User: The target is the DNA utilization protein GntX from Candidatus Ornithobacterium hominis, and the binder is a nanobody. Residues are numbered sequentially along each chain.
Target sequence: MQRLLDIIIPSRCLHCSRILPTHQHLCISCLHQLPYTHWEFHRPNQIHENFSSLKNFLGGNALLFYTHGNATYKLLHANKYYNQPQVGKFLAQLSFYKLHEIDFEAVIPIPSHSNTLKSRGYNQTHLIAESIANEFNVPVYKSCLKRIKQSSSQTKKNRKQRLSVSAENFICQQKISEKKVLFIDDVITTGGTLKACIQSFLEKNDTSFYIFCLAQAN
Starting nanobody, the first parent sequence: QVQLVESGGGLAQAGGSLRLSCAASGRMYSSMEYAWFRQPPGKEREFVAAGLFLLGFIYYADSVKGRFTISRDNAKNTVYLQMNSLKPEDTAVYYCAATPFNPGPFPGGVKYWGQGTQVTVSS

Here is the predicted structure of the unmutated complex.
Amino acid sequence: MQRLLDIIIPSRCLHCSRILPTHQHLCISCLHQLPYTHWEFHRPNQIHENFSSLKNFLGGNALLFYTHGNATYKLLHANKYYNQPQVGKFLAQLSFYKLHEIDFEAVIPIPSHSNTLKSRGYNQTHLIAESIANEFNVPVYKSCLKRIKQSSSQTKKNRKQRLSVSAENFICQQKISEKKVLFIDDVITTGGTLKACIQSFLEKNDTSFYIFCLAQAN
Amino acid sequence: QVQLVESGGGLAQAGGSLRLSCAASGRMYSSMEYAWFRQPPGKEREFVAAGLFLLGFIYYADSVKGRFTISRDNAKNTVYLQMNSLKPEDTAVYYCAATPFNPGPFPGGVKYWGQGTQVTVSS
């Protein structure tokens, strides 16, 4: 059923602004012109470069390249993405063709950045993971990984410790029974935060894993 | 390893309606793009309609816009072509087609074809 807002304010392509049918986010032309990575999970790519040293790593992939001002930027970091949870679902659905390359038994979203929770009251990475889990009929473990807060006084007191191996602290709260999992994040750069999360998981779990991100940044 | 079987063809009068069905079996993905093509007598096969239903993309040839509707029933793995306001020019063998969605730089052609169903529209 068409919503009243769609009648009053028609949907527009997030890239070229042409008027679209209800519930579309991109026109077909812009869909085909997105900056896809064209990566494969089992072939070398930037995620392999950053994660191949981790125990039980099986492969990694990203849907899009992210650069400031490009189409991916407009989809992910415009107010529309953070105010429109349907955009996250759309990007997850667009990624399904890549995810059919692999076999996984559960989905684990990386803990969200605090600014995302503050602006929306929800975790967009959780919503993406849920969309994937529903499609592939596997469970999602939303509470498996958690950030550990550092006090500002502790941070200042241990300046030399801030230069140590891990810049961010995470704890895995759960031991799972699945043998292969898919870790989900929205945007990855070098993957330092993601690596710390996965290392904390591997301390409790002897599980093989894939990594998937909606976007790879420079 | 996808098989497509069309049905619902036959004889119709101009101005009438027909509904074609395409039953899909085998290894299906939710991200499949489905299409209908037709081959009029003595002419090359031509595009009619296509749907990437997962993402909500549907498009039609100009000659059928407003008269034909492509749709899908996920529960039955079946794609439909509702043909209204039929014209004698719609007479053709209608083919169902499917290909996995892939936005790569070298998109392939149609991967899977059905055997076709005859539609004949009399004056």
Every structure and every effect on binding discussed here is computed by a structure prediction model, not measured. The first variant carries one mutation in CDR3, proline 103 to arginine. What does the proline do, and what happens without it?

Reply: The binder's Pro103 rests against the target's Tyr36 and Tyr97. With arginine there, the variant ranks about level with the parent sequence, which therefore stays. Arg103 only grazes the target's His38, while the binder's Phe101 picks up contact with the target's Tyr36. That new contact may offset what the proline gave up.

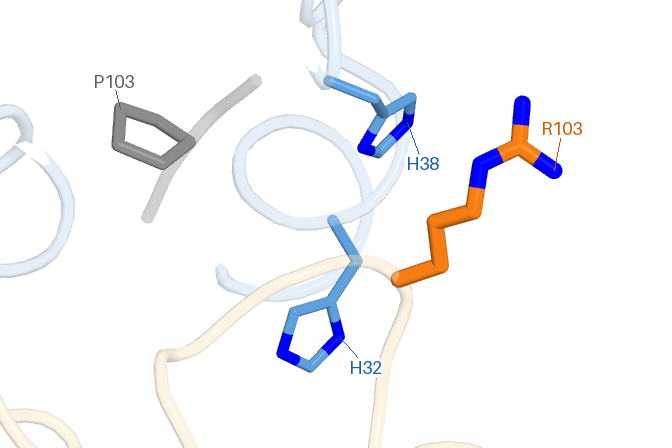
Proline 103 to arginine, with the old binder laid onto the new pose: old side chain gray, new one orange, and the target's His32 and His38 blue. Each close-up shows one of several predicted models, with close polar atoms joined by dashes; some don't hold up in repeat predictions, and the text doesn't count them.

User: Next is serine 31 to valine in CDR1, on the same parent sequence. The serine makes only slight contact with the target's Tyr97 and His100. Does a greasier side chain help?

Reply: No, the modelled interaction gets weaker, and the parent sequence is kept. Val31 does lie against the target's Phe96, a reasonable partner for a nonpolar side chain. The listed contacts don't explain the loss.

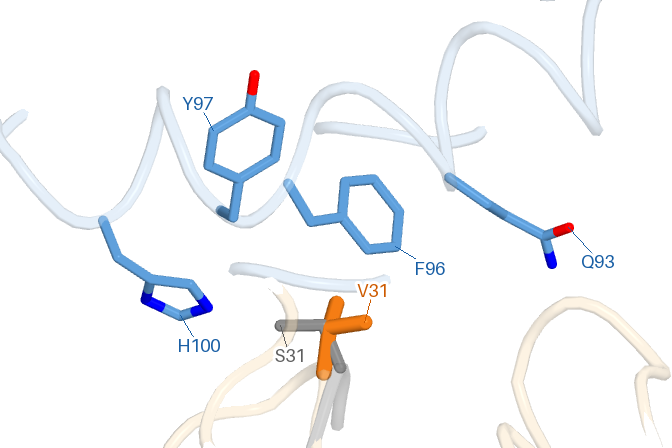
Serine 31 to valine, shown with the target's Gln93, Phe96, Tyr97 and His100.

User: Now two mutations together: serine 30 to asparagine in CDR1 and leucine 55 to lysine in CDR2. What is at stake?

Reply: Ser30 hydrogen-bonds to the target's Glu135, and Leu55 sits among the target's Phe90, Gln93 and Leu94. The double variant ranks far lower, so the parent sequence stands. The model finds no placement it can trust, so there are no new contacts to read. A likely contributor is the lysine, which puts a positive charge where a greasy side chain had met Phe90 and Leu94, but the pair can't be separated here.

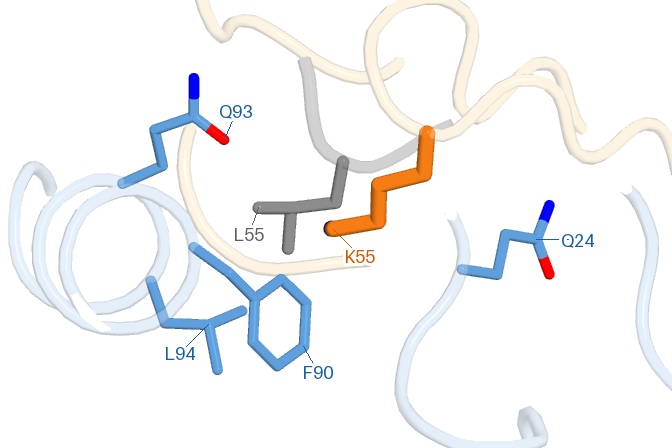
Leucine 55 to lysine, shown with the target's Gln24, Phe90, Gln93 and Leu94.

User: Another pair: serine 31 to leucine and leucine 54 to arginine. Leu54, in CDR2, lies against the target's Gln93 and Phe96, and Glu135 of the target is close enough to interest an arginine.

Reply: The pair is predicted to bind more weakly, and the parent sequence remains. Arg54 does form a salt bridge with the target's Glu135, and Leu31 reaches the target's Leu94. But the binder's Tyr29 loses His100, Ser30 loses its hydrogen bond to Glu135, and Leu55 loses Leu94. The new charge pairing probably doesn't repay those losses; which mutation causes them is unclear.

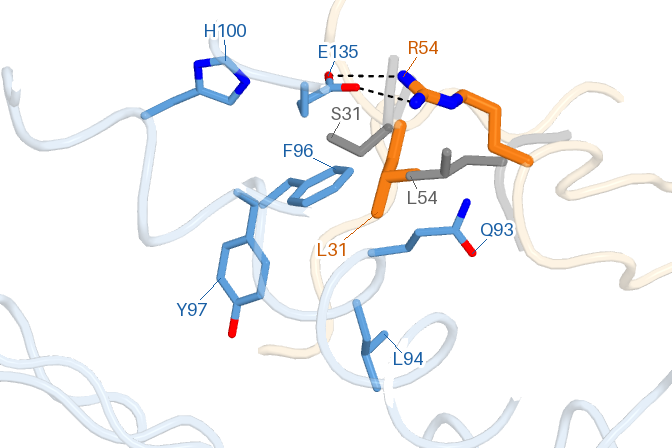
Leucine 54 to arginine and serine 31 to leucine, shown with the target's Gln93, Leu94, Phe96, Tyr97, His100 and Glu135.

User: What about serine 31 to glycine with leucine 55 to histidine? That swaps the greasy Leu55 for a ring that can hydrogen-bond.

Reply: It ranks lower than the parent sequence, which is carried on. The whole pose shifts. His55 touches the target's Gln24 and Phe90, its side chain hydrogen-bonds to the backbone of Leu26, and its own backbone bonds to Gln24. Gly31 merely brushes Gln93. Elsewhere the binder's Arg27, Tyr29 and Pro100 gain contacts, while Ser30 loses Glu135, Leu54 loses Phe96 and Gly56 loses its backbone bond to Gln24. The histidine's polar contacts apparently don't make up for the disruption, though the glycine may share the blame.

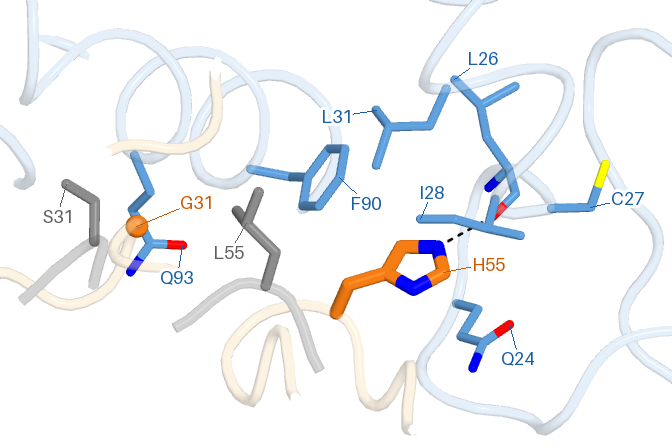
Leucine 55 to histidine and serine 31 to glycine, shown with the target's Gln24, Leu26, Cys27, Ile28, Leu31, Phe90 and Gln93.

User: Both CDR2 leucines change next: leucine 54 to aspartate and leucine 55 to alanine. Together they cover the target's Phe90, Gln93, Leu94 and Phe96.

Reply: This is a large predicted loss, and the parent sequence stays in place. Again the model settles on no reliable pose. Aspartate brings a negative charge to a largely nonpolar patch, and alanine is too small to fill leucine's space; either could plausibly hurt, and the pair doesn't say which matters more.

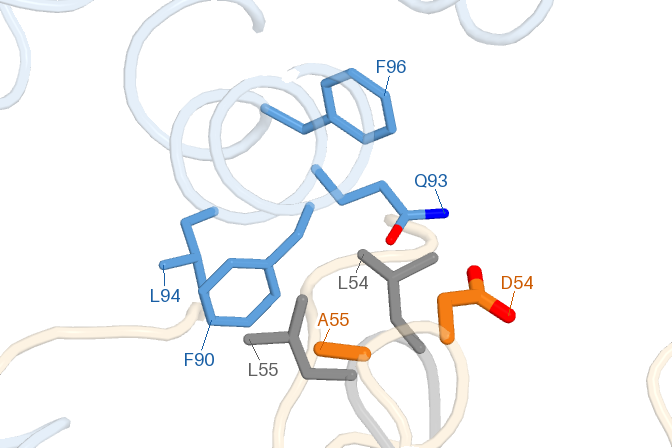
Leucine 55 to alanine and leucine 54 to aspartate, shown with the target's Phe90, Gln93, Leu94 and Phe96.

User: Serine 30 to asparagine returns, now with proline 103 to tyrosine. The old residues are the serine bonded to Glu135 and the proline resting on Tyr36 and Tyr97.

Reply: The modelled interaction is essentially unchanged, so the parent sequence holds. Asn30 has no lasting contact with the target, while Tyr103 lies against His38. The binder's Glu33 gains a hydrogen bond to the target's His32, and Phe101 and Asn102 both reach Tyr36. These gains may balance the lost serine bond.

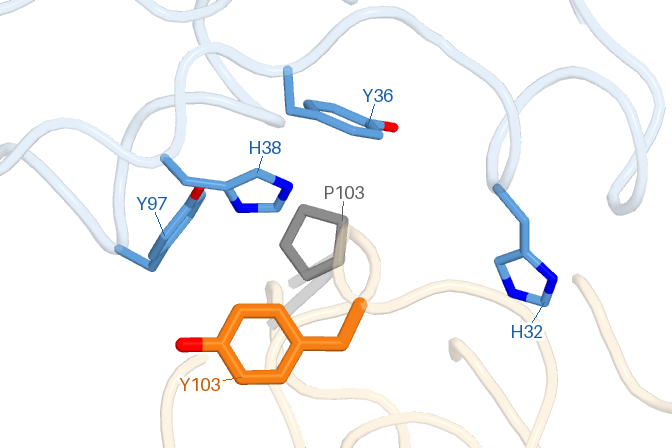
Proline 103 to tyrosine, shown with the target's His32, Tyr36, His38 and Tyr97.

User: Then a single mutation in CDR2, phenylalanine 57 to tyrosine. The phenylalanine is surrounded by the target's Gln24, Leu26, Cys27, Ile28 and Leu31. Does adding a hydroxyl there pay off?

Reply: It does: the variant ranks higher and becomes the new parent sequence. Tyr57 keeps all of those neighbours except Cys27, and its side chain now hydrogen-bonds to the backbone of Leu26. The binder's Asn102 also comes to rest on the target's Tyr97. The likely reason is that tyrosine keeps the aromatic ring and adds a polar group that finds a partner.

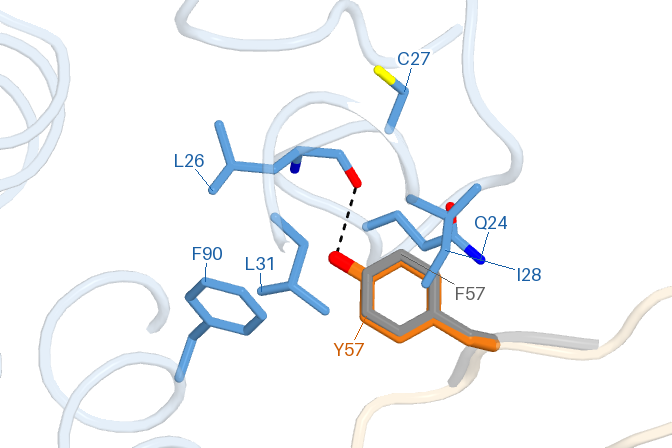
Phenylalanine 57 to tyrosine, shown with the target's Gln24, Leu26, Cys27, Ile28, Leu31 and Phe90.

User: On this new parent sequence, leucine 55 becomes isoleucine. It's about as small a change as one can make. Leu55 here touches the target's Phe90 and Gln93.

Reply: Small, yet the variant is predicted to bind more weakly, and the parent sequence with Tyr57 is retained. Ile55 keeps Phe90 but loses Gln93, and the binder's Phe101 loses the target's Leu31. Since both side chains are equally greasy, shape is the probable difference.

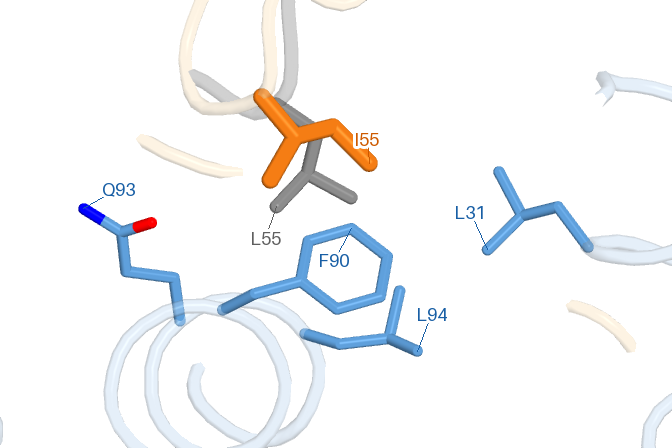
Leucine 55 to isoleucine, shown with the target's Leu31, Phe90, Gln93 and Leu94.

User: Two neighbours in CDR3 now change together: phenylalanine 101 to proline and asparagine 102 to aspartate. Phe101 touches the target's Leu31, Leu94 and Tyr97, and Asn102 touches Tyr97. Isn't giving up an aromatic ring risky?

Reply: The pair brings a predicted gain and becomes the new parent sequence. The pose shifts. Pro101 still meets Leu94 and Tyr97, while Asp102 lies against the target's Tyr36, His38 and Tyr97 and hydrogen-bonds to His38. The binder's Arg27 reaches His100, Ser31 bonds to the backbone of Tyr97, and Glu33 bonds to His32. In exchange, Pro103 leaves Tyr36 and Tyr97, and Pro105 leaves His38. The acidic side chain probably suits the histidine, but the two mutations were not tested apart.

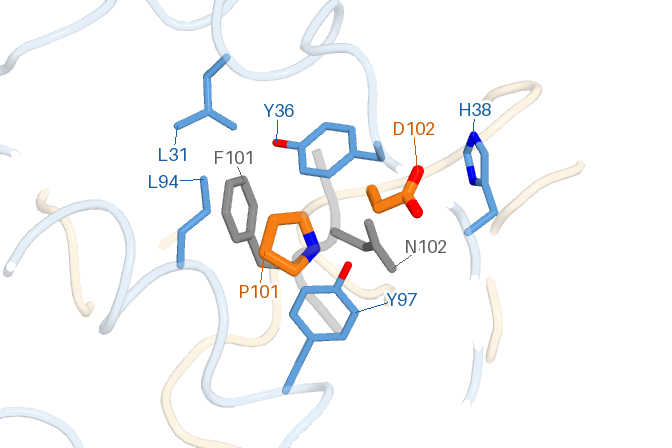
Phenylalanine 101 to proline and asparagine 102 to aspartate, with the old binder laid onto the new pose, and the target's Leu31, Tyr36, His38, Leu94 and Tyr97.

User: In that shifted pose, Pro103 only skims the target's His32. Proline 103 to arginine is tried again. Same answer as before?

Reply: Not this time. The modelled interaction gets stronger, and the arginine variant is the new parent sequence. Yet Arg103 makes just a glancing contact with His38, so the contacts don't account for the gain. What differs from the first attempt is the surrounding loop and pose, which may be why the result changes.

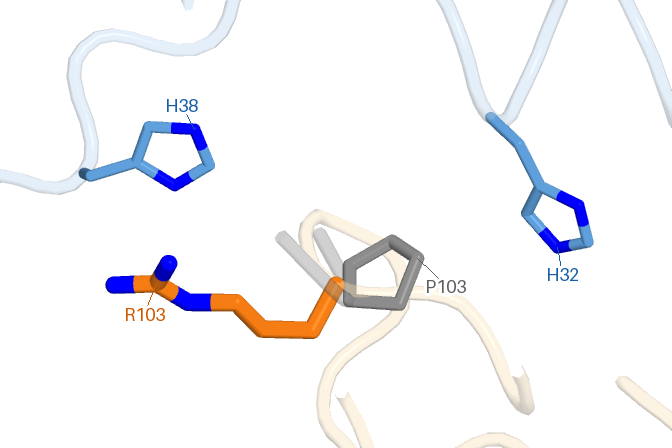
Proline 103 to arginine in the later parent sequence, shown with the target's His32 and His38.

User: Further along CDR3, proline 105 to valine. The proline rests on the target's His32.

Reply: No real change in rank, so the parent sequence stays. Val105 touches His32 more lightly. That contact probably contributes little to the prediction.

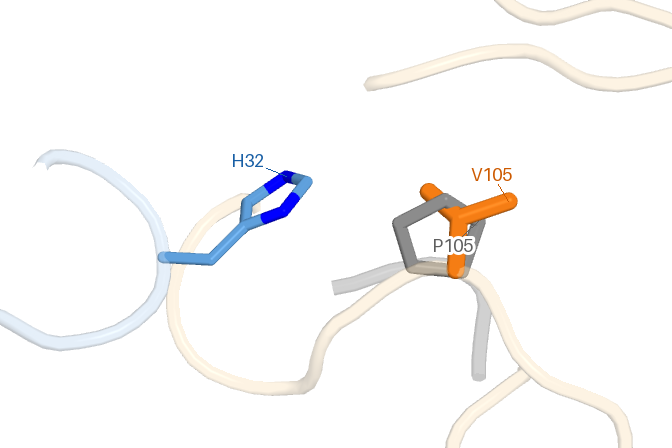
Proline 105 to valine, shown with the target's His32.

User: Back to CDR2, with tyrosine 57 to glutamate. The tyrosine now touches Gln24, Leu26, Ile28, Leu31 and Phe90 of the target, and bonds to the backbone of Leu26. Can an acid replace it?

Reply: The variant ranks far lower, and the parent sequence is kept. Glu57 retains only Ile28, and the pose shifts. The binder's Ser30 loses its bond to Glu135, Leu54 trades Phe96 for Phe90, and Leu55 lets go of Gln93. A charged side chain without a ring is likely a poor match for this mostly nonpolar pocket.

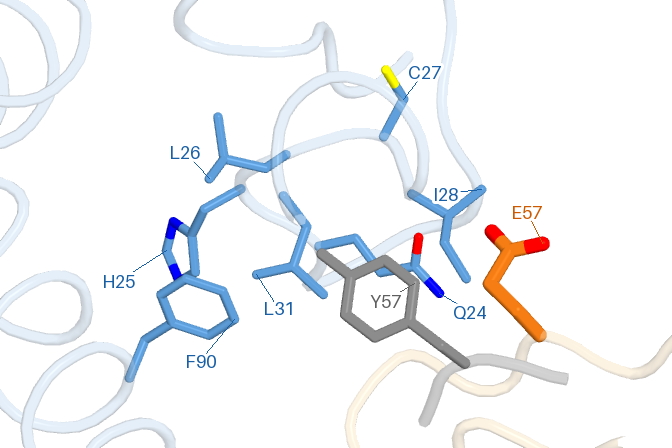
Tyrosine 57 to glutamate, shown with the target's Gln24, His25, Leu26, Cys27, Ile28, Leu31 and Phe90.

User: Serine 31 to valine comes back, paired with glycine 104 to proline. Ser31 now touches the target's Phe96 and bonds to the backbone of Tyr97; Gly104 scarcely meets His32.

Reply: The pair comes out about even, and the parent sequence remains. Val31 lies against Phe96, Tyr97 and His100, and Pro104 settles on His32. Against that, Ser31's own bond is gone, Ser30 loses Glu135 and the binder's Leu52 loses Leu31. Added nonpolar contact may be offsetting lost hydrogen bonds.

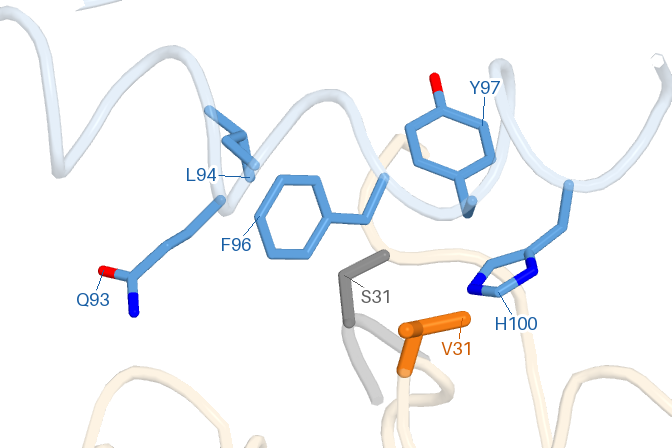
Serine 31 to valine in the later parent sequence, shown with the target's Gln93, Leu94, Phe96, Tyr97 and His100.

User: Tyrosine 59 to lysine, also in CDR2? The tyrosine lies against the target's Ile28.

Reply: A predicted loss, so the parent sequence carries on. Lys59 finds no stable contact with the target. Ile28 offers nothing for a positive charge to pair with, which probably explains why the aromatic ring is preferred.

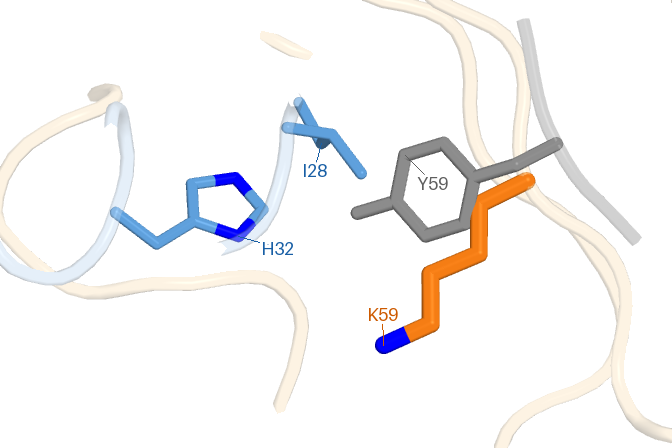
Tyrosine 59 to lysine, shown with the target's Ile28 and His32.

User: And glycine 104 to proline by itself, without the valine?

Reply: It ranks level with the parent sequence, which is unchanged. Pro104 rests on the target's His32, where the glycine had only slight contact, but the extra contact seems to be worth little in the prediction.

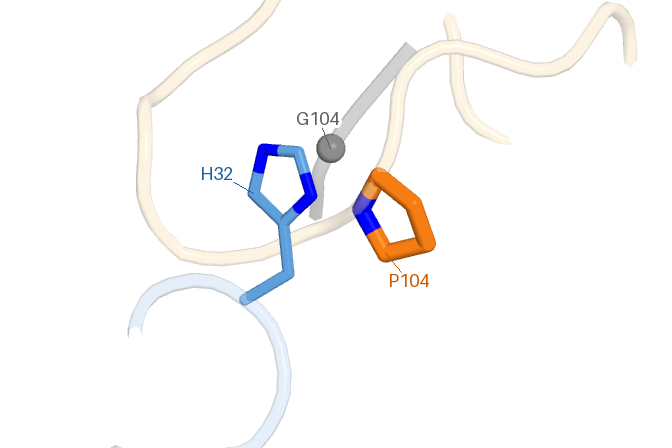
Glycine 104 to proline, shown with the target's His32.

User: Proline 100 to leucine, then. The proline sits on the target's Tyr97.

Reply: Again there is no clear difference, and the parent sequence stays. Leu100 rests on Tyr97 just as the proline did, so one nonpolar side chain seems to substitute for the other.

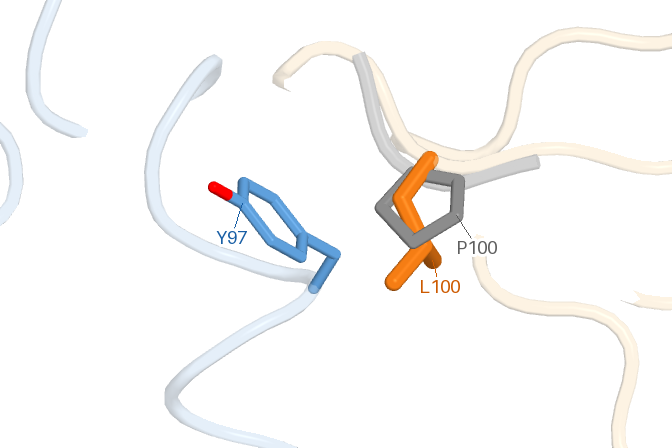
Proline 100 to leucine, shown with the target's Tyr97.

User: Which sequence is the overall best?

Reply: The parent sequence that took arginine 103. It carries Tyr57, Pro101, Asp102 and Arg103, and ranks far higher than the starting nanobody, with a confidently predicted interface.
Best nanobody: QVQLVESGGGLAQAGGSLRLSCAASGRMYSSMEYAWFRQPPGKEREFVAAGLFLLGYIYYADSVKGRFTISRDNAKNTVYLQMNSLKPEDTAVYYCAATPPDRGPFPGGVKYWGQGTQVTVSS

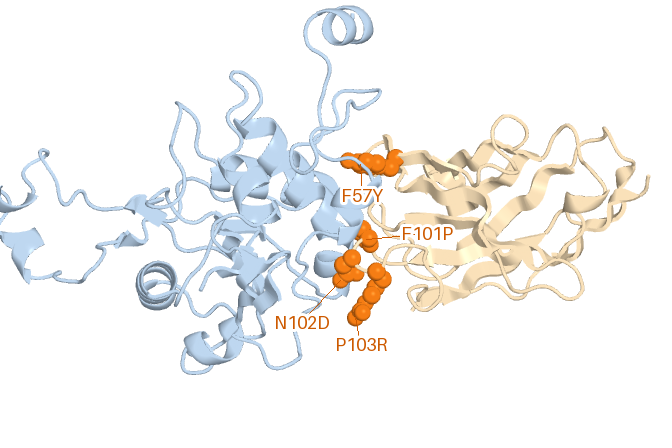
The whole final complex, with the target pale blue, the binder pale orange, and the side chains that differ from the start as orange spheres.

User: So what does this target want from a binder?

Reply: The predictions favor a greasy, well-shaped CDR2. Position 57 wants an aromatic ring, best as tyrosine, which fits among the target's Leu26, Ile28, Leu31 and Phe90 and bonds to Leu26's backbone; avoid an acid there. Position 59 favors tyrosine over lysine against Ile28. Position 55 favors leucine: isoleucine alone weakens the prediction, and lysine, histidine and alanine all appear in losing pairs. Leucine also looks best at 54, though arginine and aspartate were only tried alongside other mutations.

In CDR3, proline 101 with aspartate 102 is favored as a pair, with the aspartate meeting Tyr36, His38 and Tyr97. Arginine at 103 helps only in that later setting, for reasons the contacts don't show. Positions 100, 104 and 105 tolerate the swaps tried.

In CDR1, serine 31 is a sound default, since valine is worse in one setting and neutral, beside proline 104, in another. Serine 30 often bonds to Glu135, but asparagine there is tolerated in one pair, so that bond may not be essential. Arg27 pairs with the target's Asp103 in the final model; no mutation tests it, but keeping it seems prudent.